# Designing a nanobody against a RelE/ParE family toxin

A leucine on a helix, with an aspartate about one turn away on either side, marks the site on this target, a bacterial RelE/ParE family toxin from a type II toxin-antitoxin system. Every structure and outcome here comes from computation, and none from measurement.

Target sequence: MKYKILRTDKAEEQLREIIFYIADDSGDIDIALGYLDKIETAINRLQEFPESGSVPRYSILKKQGYRVVIVERHLVFYKINEADKLVIIYAIVDGRREYRNLI

Starting nanobody: QVQLVESGGGLVQPGGSLRLSCAASGFTISDYNMAWFRQAPGKEREGVSWLISSVGLTTYVDSVKDRFTISRHNANNTVYLQMNMLKPEDTAIYYCAASGRYSSPRSLEAVAYWGQGTQVTVSS

The predicted pose of the binder on its target:
């Protein structure tokens, strides 16, 4: 049984900003699009394996019910709504930065 | 019912221009990654240009870069391909394609909907 993936507006904006940054920094749009494919593949896997993500580093995020998928140096924070069979992507952030206020 | 309908193909001399249109119905183009592919006689279908709606980026195969421009008009649900400085090697059937917003953005295999194609012939 597959879960439906939903994404918050914040998560979509954050992903767009990450991809734009990579395109600008590398000077190569193909590098940025390859990275987008990695993130999308990781998120889409949650449709079949919603519990495959890790426990967040910070206990407050764990207590709030977040799980995390790591893609290179970025963190995809999500929650599972088991009753409705939903996976909700709340944030996509740089794991090397202070991200708790970005979730 | 999802449908993609291409128009604007035709015969043009080298150095000329054409503007292809792809009218979409049954879905909203801003929810999909939109693309143009082409297939020349005896060759495999290849990507030409992509409008990756999930991140708002456009990209092109190197052979058409700076000559072709992909664009969209959301109000009429239509994607365009402006083709300038056309060369005989641009001769092909051009296909409009749509893939899911979160699919692999440039994958041929991820395309969910194809148009019927429109012929572009560049010949002196």
């Amino acid at each position: 049984m597959k879960y439906k993936i939903l994404r918050t507006d914040k998560a979509e904006e954050q992903l767009r900003e990450i991809i734009f940054y990579i395109a600008d920094d590398s000077g190569d749009i193909d590098i940025a699009l390859g990275y987008l494919d990695k993130i999308e593949t990781a998120i889409n896997r949650l449709q079949e394996f919603p519990e495959s993500g890790s426990v967040p580093r910070y206990s407050i995020l764990k207590k709030q019910g977040y799980r995390v998928v790591i893609v290179e140096r970025h963190l995809v924070f999500y929650k599972i709504n088991e009753a409705d069979k939903l996976v909700i992507i709340y944030a996509i952030v740089d794991g090397r930065r202070e991200y708790r206020n970005l979730i | 019912q999802v449908q993609l309908v291409e128009s604007g193909g035709g015969l043009v001399q080298p150095g000329g221009s054409l503007r292809l249109s792809c009218a979409a119905s049954g879905f909203t183009i801003s929810d999909y990654n939109m693309a143009w592919f082409r297939q020349a006689p005896g060759k495999e279908r290849e990507g030409v240009s992509w409008l990756i709606s999930s991140v708002g980026l456009t990209t092109y195969v190197d052979s058409v870069k700076d000559r072709f421009t992909i664009s969209r008009h959301n109000a009429n649900n239509t994607v365009y391909l402006q083709m300038n400085m056309l060369k005989p090697e641009d001769t092909a059937i051009y296909y409009c394609a749509a893939s899911g917003r979160y699919s692999s953005p440039r994958s041929l295999e991820a395309v969910a909907y194809w148009g019927q194609g429109t012929q572009v012939t560049v010949s002196s």

Numbering is sequential along each chain and follows no antibody scheme. That leucine is target Leu33, and the binder meets it with Ile52 and Thr59 of CDR2 and Arg106 of CDR3. Binder Val55 and Leu57 cover nearby hydrophobic surface, while Tyr102 and Ser104 face acidic residues. Each design makes swaps in the binder and is compared with the reference, the best design so far, initially the starting nanobody.

1. Which binds more strongly, Tyr102Glu + Ser104Pro or the reference? The reference, by a wide predicted margin. Tyr102 lies against target Arg7 and Glu40 and hydrogen-bonds to Glu12, while Ser104 hydrogen-bonds to target Asp37. The variant cannot be placed reliably. Plausibly, glutamate is repelled by these acids, and proline has no hydroxyl to offer Asp37.

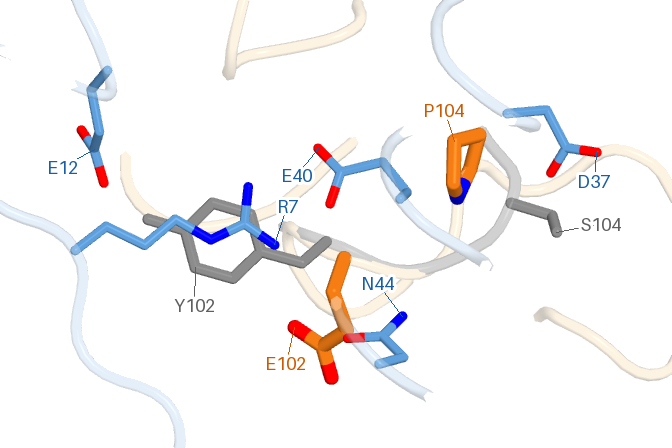
Tyr102Glu + Ser104Pro on the reference pose, with old side chains gray, new ones orange, and target Arg7, Glu12, Asp37, Glu40 and Asn44 blue. Here and below, any dashes link polar atoms that lie close in one sampled model; the discussion ignores those that don't recur across predictions.

2. Does Ser54Leu + Ser104Arg impair binding? No, predicted binding is about the same, and the reference stays. Leu54 keeps the backbone hydrogen bond to target Arg16 and adds packing against Glu12 and Leu15. Arg104 replaces the hydrogen bond to target Asp37 with a salt bridge. The contacts look favorable and do not explain the lack of gain.

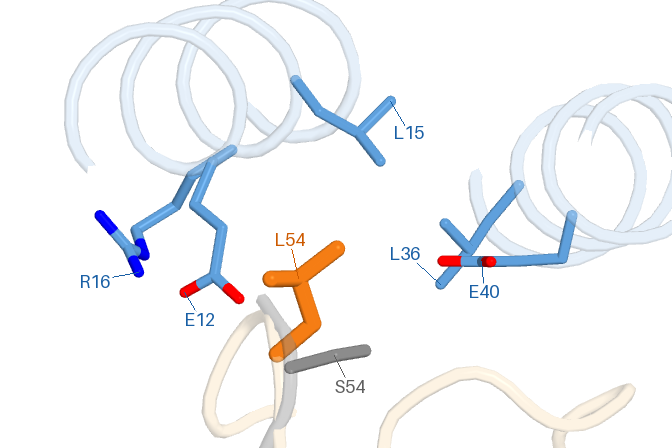
Ser54Leu among target Glu12, Leu15, Arg16, Leu36 and Glu40.

3. Would Ile52Val + Tyr102Leu make the binder better? Probably not; it looks far worse, with no dependable binding mode. Valine shortens a side chain that rests on target Leu33. Leucine lacks both the flat ring that meets target Arg7 and the hydroxyl suited to Glu12. Either loss could be responsible.

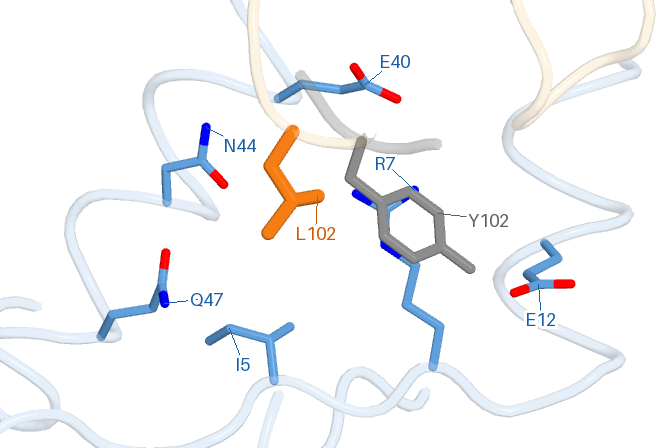
Tyr102Leu beside target Ile5, Arg7, Glu12, Glu40 and Asn44.

4. Does the Tyr102Gln + Ser104Arg variant bind more tightly than the reference? No, it is predicted to bind less tightly, and its placement is uncertain. Arg104 is tolerated in design 2, so suspicion falls on Gln102, which can form hydrogen bonds but has no aromatic face for target Arg7 and Glu40.

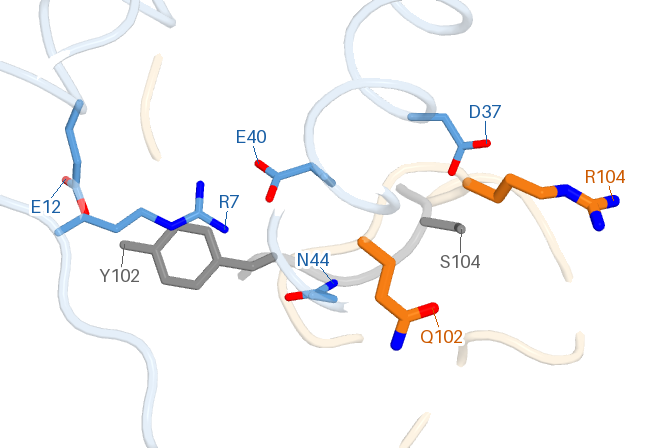
Tyr102Gln + Ser104Arg on the reference pose, near target Arg7, Glu12, Asp37 and Glu40.

5. Is Thr58Ser + Arg106Leu likely to strengthen binding? No, it is expected to weaken it greatly. Thr58 only grazes target Ile29, whereas Arg106 forms a salt bridge with target Asp30 and leans on Leu33. No clear pose emerges. Losing the positive charge is a plausible cause, though the swaps are not tested separately.

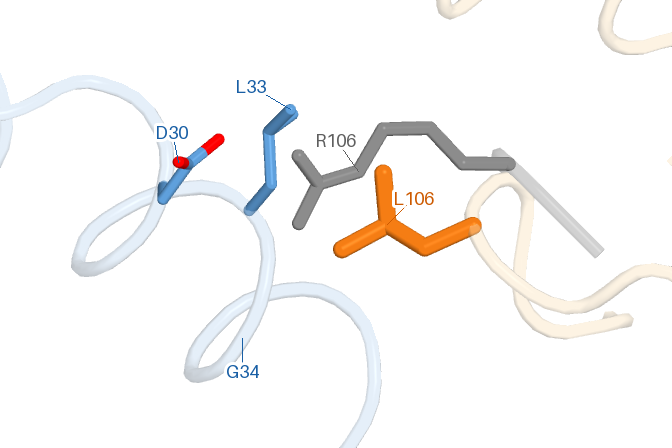
Arg106Leu beside target Asp30, Leu33 and Gly34.

6. How does Tyr102Leu + Arg106Glu rank against the reference? The reference is predicted to bind far more strongly. The variant, which finds no settled position, again gives up the tyrosine at target Arg7 and Glu12. It also turns the partner of target Asp30 into an acid, probably replacing attraction with repulsion.

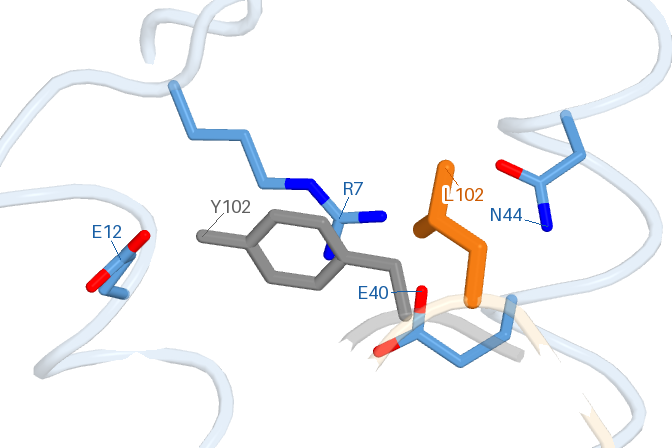
Tyr102Leu on the reference pose, with target Arg7, Glu12, Glu40 and Asn44.

7. Does Leu57Phe + Arg106Ser harm binding? No, computed binding is about level, so the reference stays. The pose changes, however. Leu57 sits against target Phe20 and Ile29, but Phe57 makes no lasting contact, and Ser106 merely brushes target Asp30, with the salt bridge gone. These losses leave the even result unexplained.

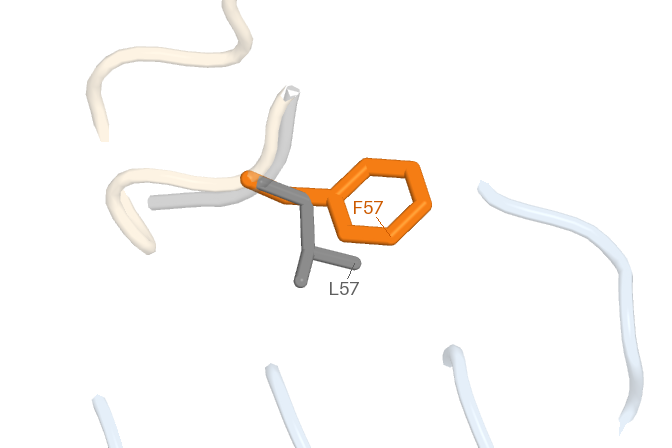
Leu57Phe with the old binder laid onto the new pose, and no target residue near enough to draw.

8. Would Ser104Asn + Arg106Lys improve the binder? Probably not; it looks worse. Asn104 loses serine's hydrogen bond and hardly reaches target Asp37. Lys106 preserves the salt bridge to target Asp30 but not the packing against Leu33. The variant seems to give up contacts and gain nothing in return.

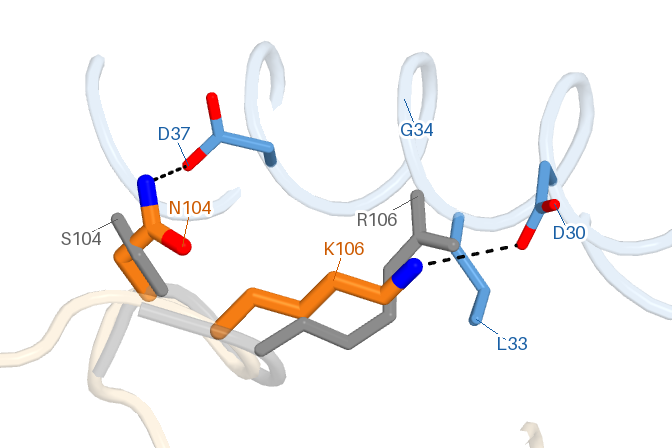
Ser104Asn + Arg106Lys along target Asp30, Leu33, Gly34 and Asp37.

9. Does Pro105Leu + Arg106Tyr give tighter binding than the reference? No, modelled binding is weaker, and the pose is unresolved. Pro105 lightly touches target Leu33, Leu36 and Asp37, and replacing it may loosen the loop. Tyr106, being uncharged, cannot reproduce the salt bridge to target Asp30.

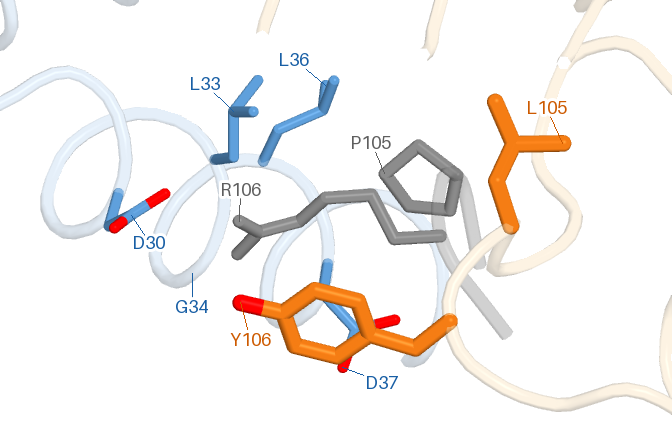
Pro105Leu + Arg106Tyr on the reference pose, near target Asp30, Leu33, Leu36 and Asp37.

10. Is Ser104Arg + Arg106Lys likely to strengthen binding? Yes, a gain is predicted, and both swaps enter the reference. Where serine offers a hydrogen bond, Arg104 lies against target Asp37 and forms a salt bridge. Lys106 leaves target Leu33 but still pairs with Asp30. Design 8 differs only at position 104, so arginine outperforms asparagine here, presumably through its reach and charge.

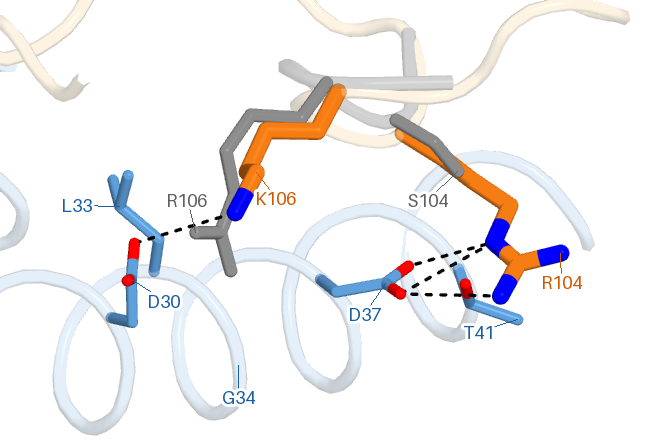
Ser104Arg + Arg106Lys beside target Asp30, Leu33, Asp37 and Thr41.

11. Which binds more strongly, Ser54Asp + Arg101Ile or the new reference? Prediction favors the reference by far. In it, Arg101 forms a salt bridge with target Glu12, despite lying near the like charge of Arg16. Isoleucine cannot make that bridge, and Asp54 would bring negative charge close to target Glu40. Both explanations are tentative, since the variant has no trustworthy pose.

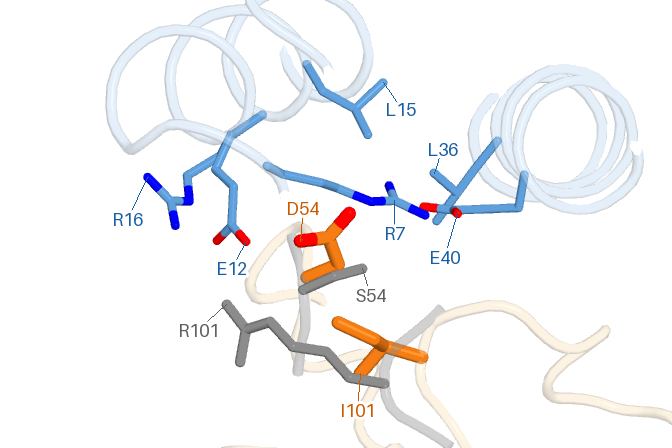
Ser54Asp + Arg101Ile on the reference pose, among target Arg7, Glu12, Arg16 and Glu40.

12. Does Arg101Ser + Pro105Ala impair binding? Yes, predicted binding falls sharply. Ser101 loses the bridge to target Glu12, and Ala105 only skims target Asp37, where proline nestles against both Leu36 and Asp37. Binder Tyr102 also loses its hydrogen bond to Glu12, and binder Arg104 its hold on Asp37, suggesting that the disturbance spreads along CDR3.

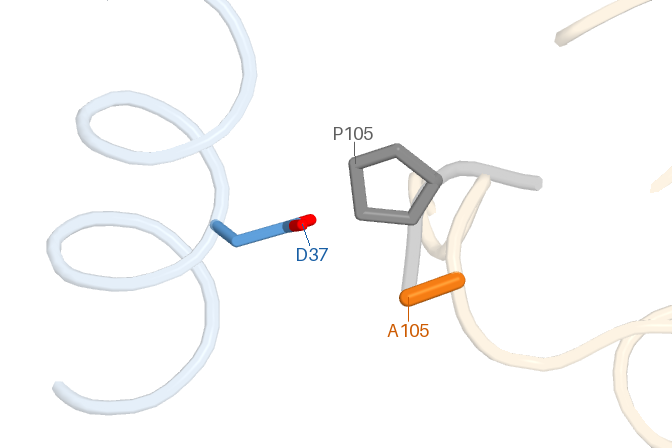
Pro105Ala near target Asp37, with the old binder laid onto the new pose.

13. Would Ser54Gln + Leu57Tyr make the binder better? Probably not; it looks much worse and cannot be positioned with confidence. Ser54 sits loosely by target Arg16, Leu36 and Glu40, and Leu57 rests on target Phe20. Both replacements add bulk with a polar tip, which may be costly to bury against hydrophobic surface.

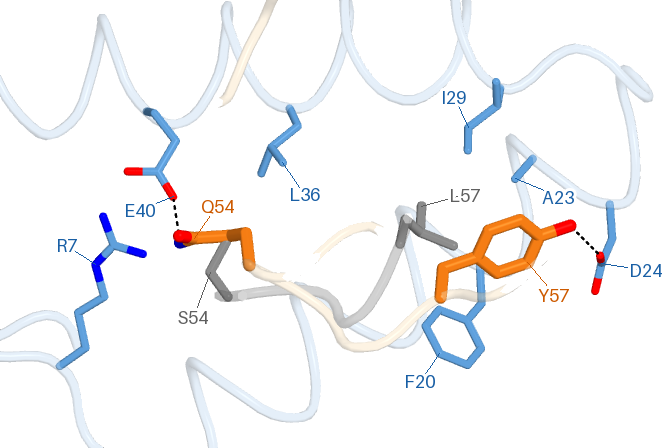
Ser54Gln + Leu57Tyr with target Phe20, Ala23, Asp24, Ile29, Leu36 and Glu40.

14. Does the Ser54Gly + Val55Ala variant bind more tightly? No, it is computed to bind far less tightly, with no well-defined pose. Val55 fits against target Ile19 and Leu36, and alanine probably leaves that patch underfilled. Glycine may also make CDR2 too flexible.

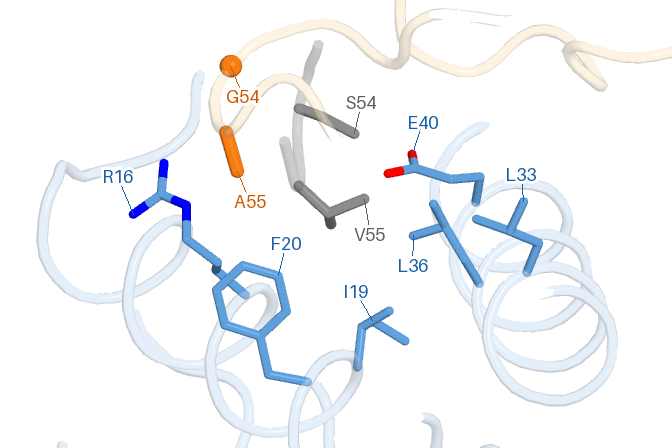
Ser54Gly + Val55Ala on the reference pose, near target Arg16, Ile19, Phe20 and Leu36.

15. Is Ile52Phe + Pro105Ser likely to strengthen binding? No, a large loss is predicted, and the geometry is uncertain. A rigid ring may not fit where Ile52 meets target Leu33. Serine, meanwhile, offers less nonpolar surface than proline does for packing against target Leu36 and Asp37.

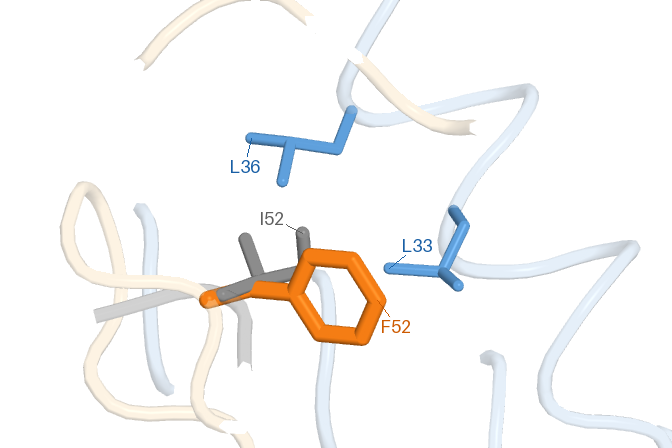
Ile52Phe beside target Leu33 and Leu36.

16. How does Ile52Pro + Pro105Tyr rank against the reference? The reference appears far stronger in the prediction, and the variant lacks a credible pose. Proline could distort the backbone where Ile52 meets target Leu33, while tyrosine needs more room at target Leu36 and Asp37. The pairing does not show which matters.

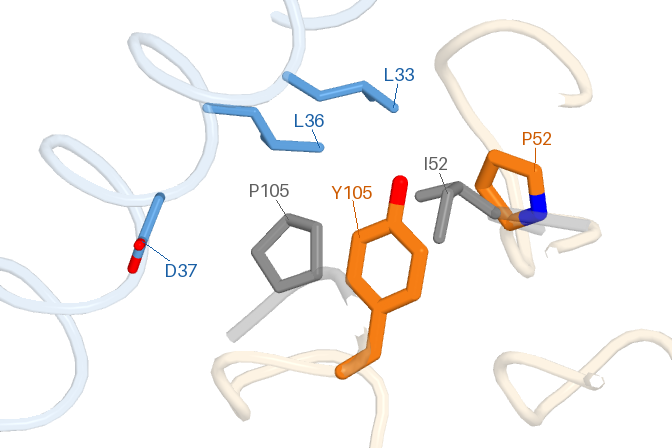
Ile52Pro + Pro105Tyr on the reference pose, with target Leu33, Leu36 and Asp37.

17. Does Ser54Leu + Leu57Phe impair binding? No, predicted binding improves greatly, and this becomes the reference. In place of serine's glancing contacts, Leu54 fits against target Glu12, Leu15, Arg16 and Leu36, with a backbone hydrogen bond to Arg16. Phe57 extends leucine's contact with target Phe20 to Ala23, Ile29 and Leu33. Binder Val55 trades target Leu36 for Phe20, and binder Arg104 gains target Thr41. Fuller packing apparently outweighs the loss of Lys106's bridge to target Asp30 and Tyr102's contact with target Glu40. Designs 2 and 7 each contain one of these swaps without benefit, so context seems to matter.

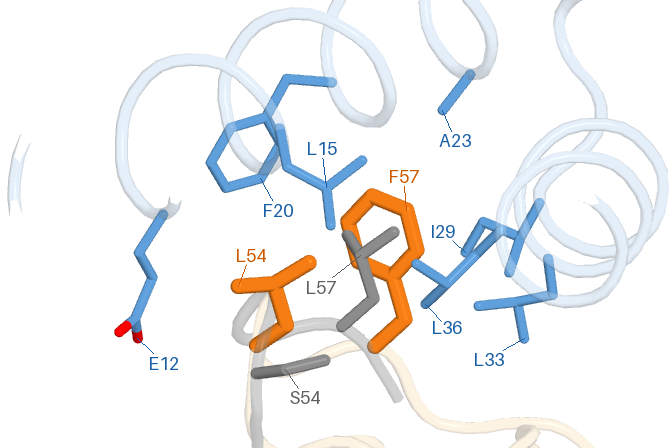
Ser54Leu + Leu57Phe among target Glu12, Leu15, Phe20, Ala23, Ile29, Leu33 and Leu36.

18. Would Ser99Ile + Pro105Phe make the binder better? Probably, yes; predicted binding improves, and both swaps are kept. Phe105 retains proline's packing against target Leu36 and Asp37 and adds a backbone hydrogen bond to Glu40, plausibly using the amide hydrogen that proline lacks. Binder Arg101 and Tyr102 gain hydrogen bonds to target Arg7, and the tyrosine reaches target Leu6, although its hydrogen bond to Glu12 goes, as does Arg104's packing against Asp37. Position 99 makes no stable target contact before or after, but could help indirectly.

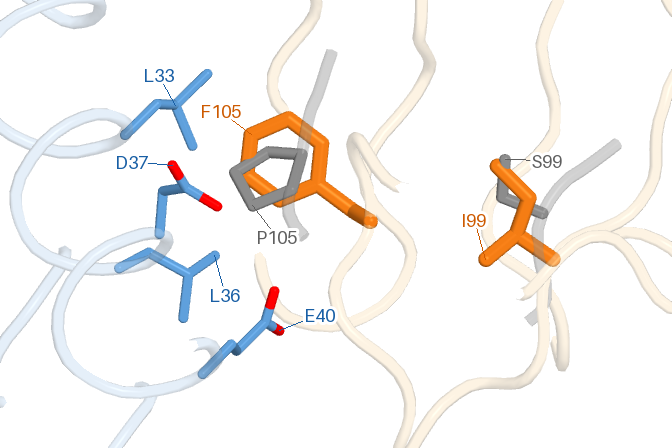
Ser99Ile + Pro105Phe with target Leu33, Leu36, Asp37 and Glu40.

Design 18 is the best overall, carrying Ser54Leu + Leu57Phe + Ser99Ile + Ser104Arg + Pro105Phe + Arg106Lys. It is predicted to bind far better than the start, and its interface is modelled with confidence.

Final sequence: QVQLVESGGGLVQPGGSLRLSCAASGFTISDYNMAWFRQAPGKEREGVSWLISLVGFTTYVDSVKDRFTISRHNANNTVYLQMNMLKPEDTAIYYCAAIGRYSRFKSLEAVAYWGQGTQVTVSS

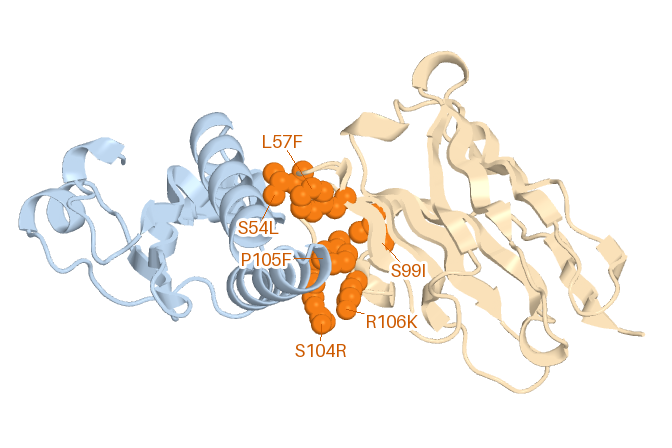
The whole final complex, with the target pale blue, the binder pale orange, and side chains that differ from the start as orange spheres.

The predictions favor a binder that covers this target's hydrophobic helical surface with CDR2. That means Ile52 against target Leu33, leucine at 54 against target Leu15 and Leu36, Val55 against target Ile19 and Phe20, and phenylalanine at 57 across target Phe20, Ala23 and Ile29.

In CDR3 they favor positive charges and aromatic rings: Arg101 for target Glu12, Tyr102 for the target strand from Ile5 to Arg7, Arg104 for target Asp37 and Thr41, and Phe105, tested only alongside Ile99, for target Leu36. The salt bridge from binder position 106 appears dispensable, since binder Thr59 and framework Lys65 engage target Asp30 in the final model.

The predictions discourage placing acids near the target's acids, replacing binder Arg101 or Tyr102, altering Ile52, shrinking Val55, and putting bulky polar side chains at 54 and 57. All these lessons come from paired swaps, so each side chain is best judged together with its neighbors.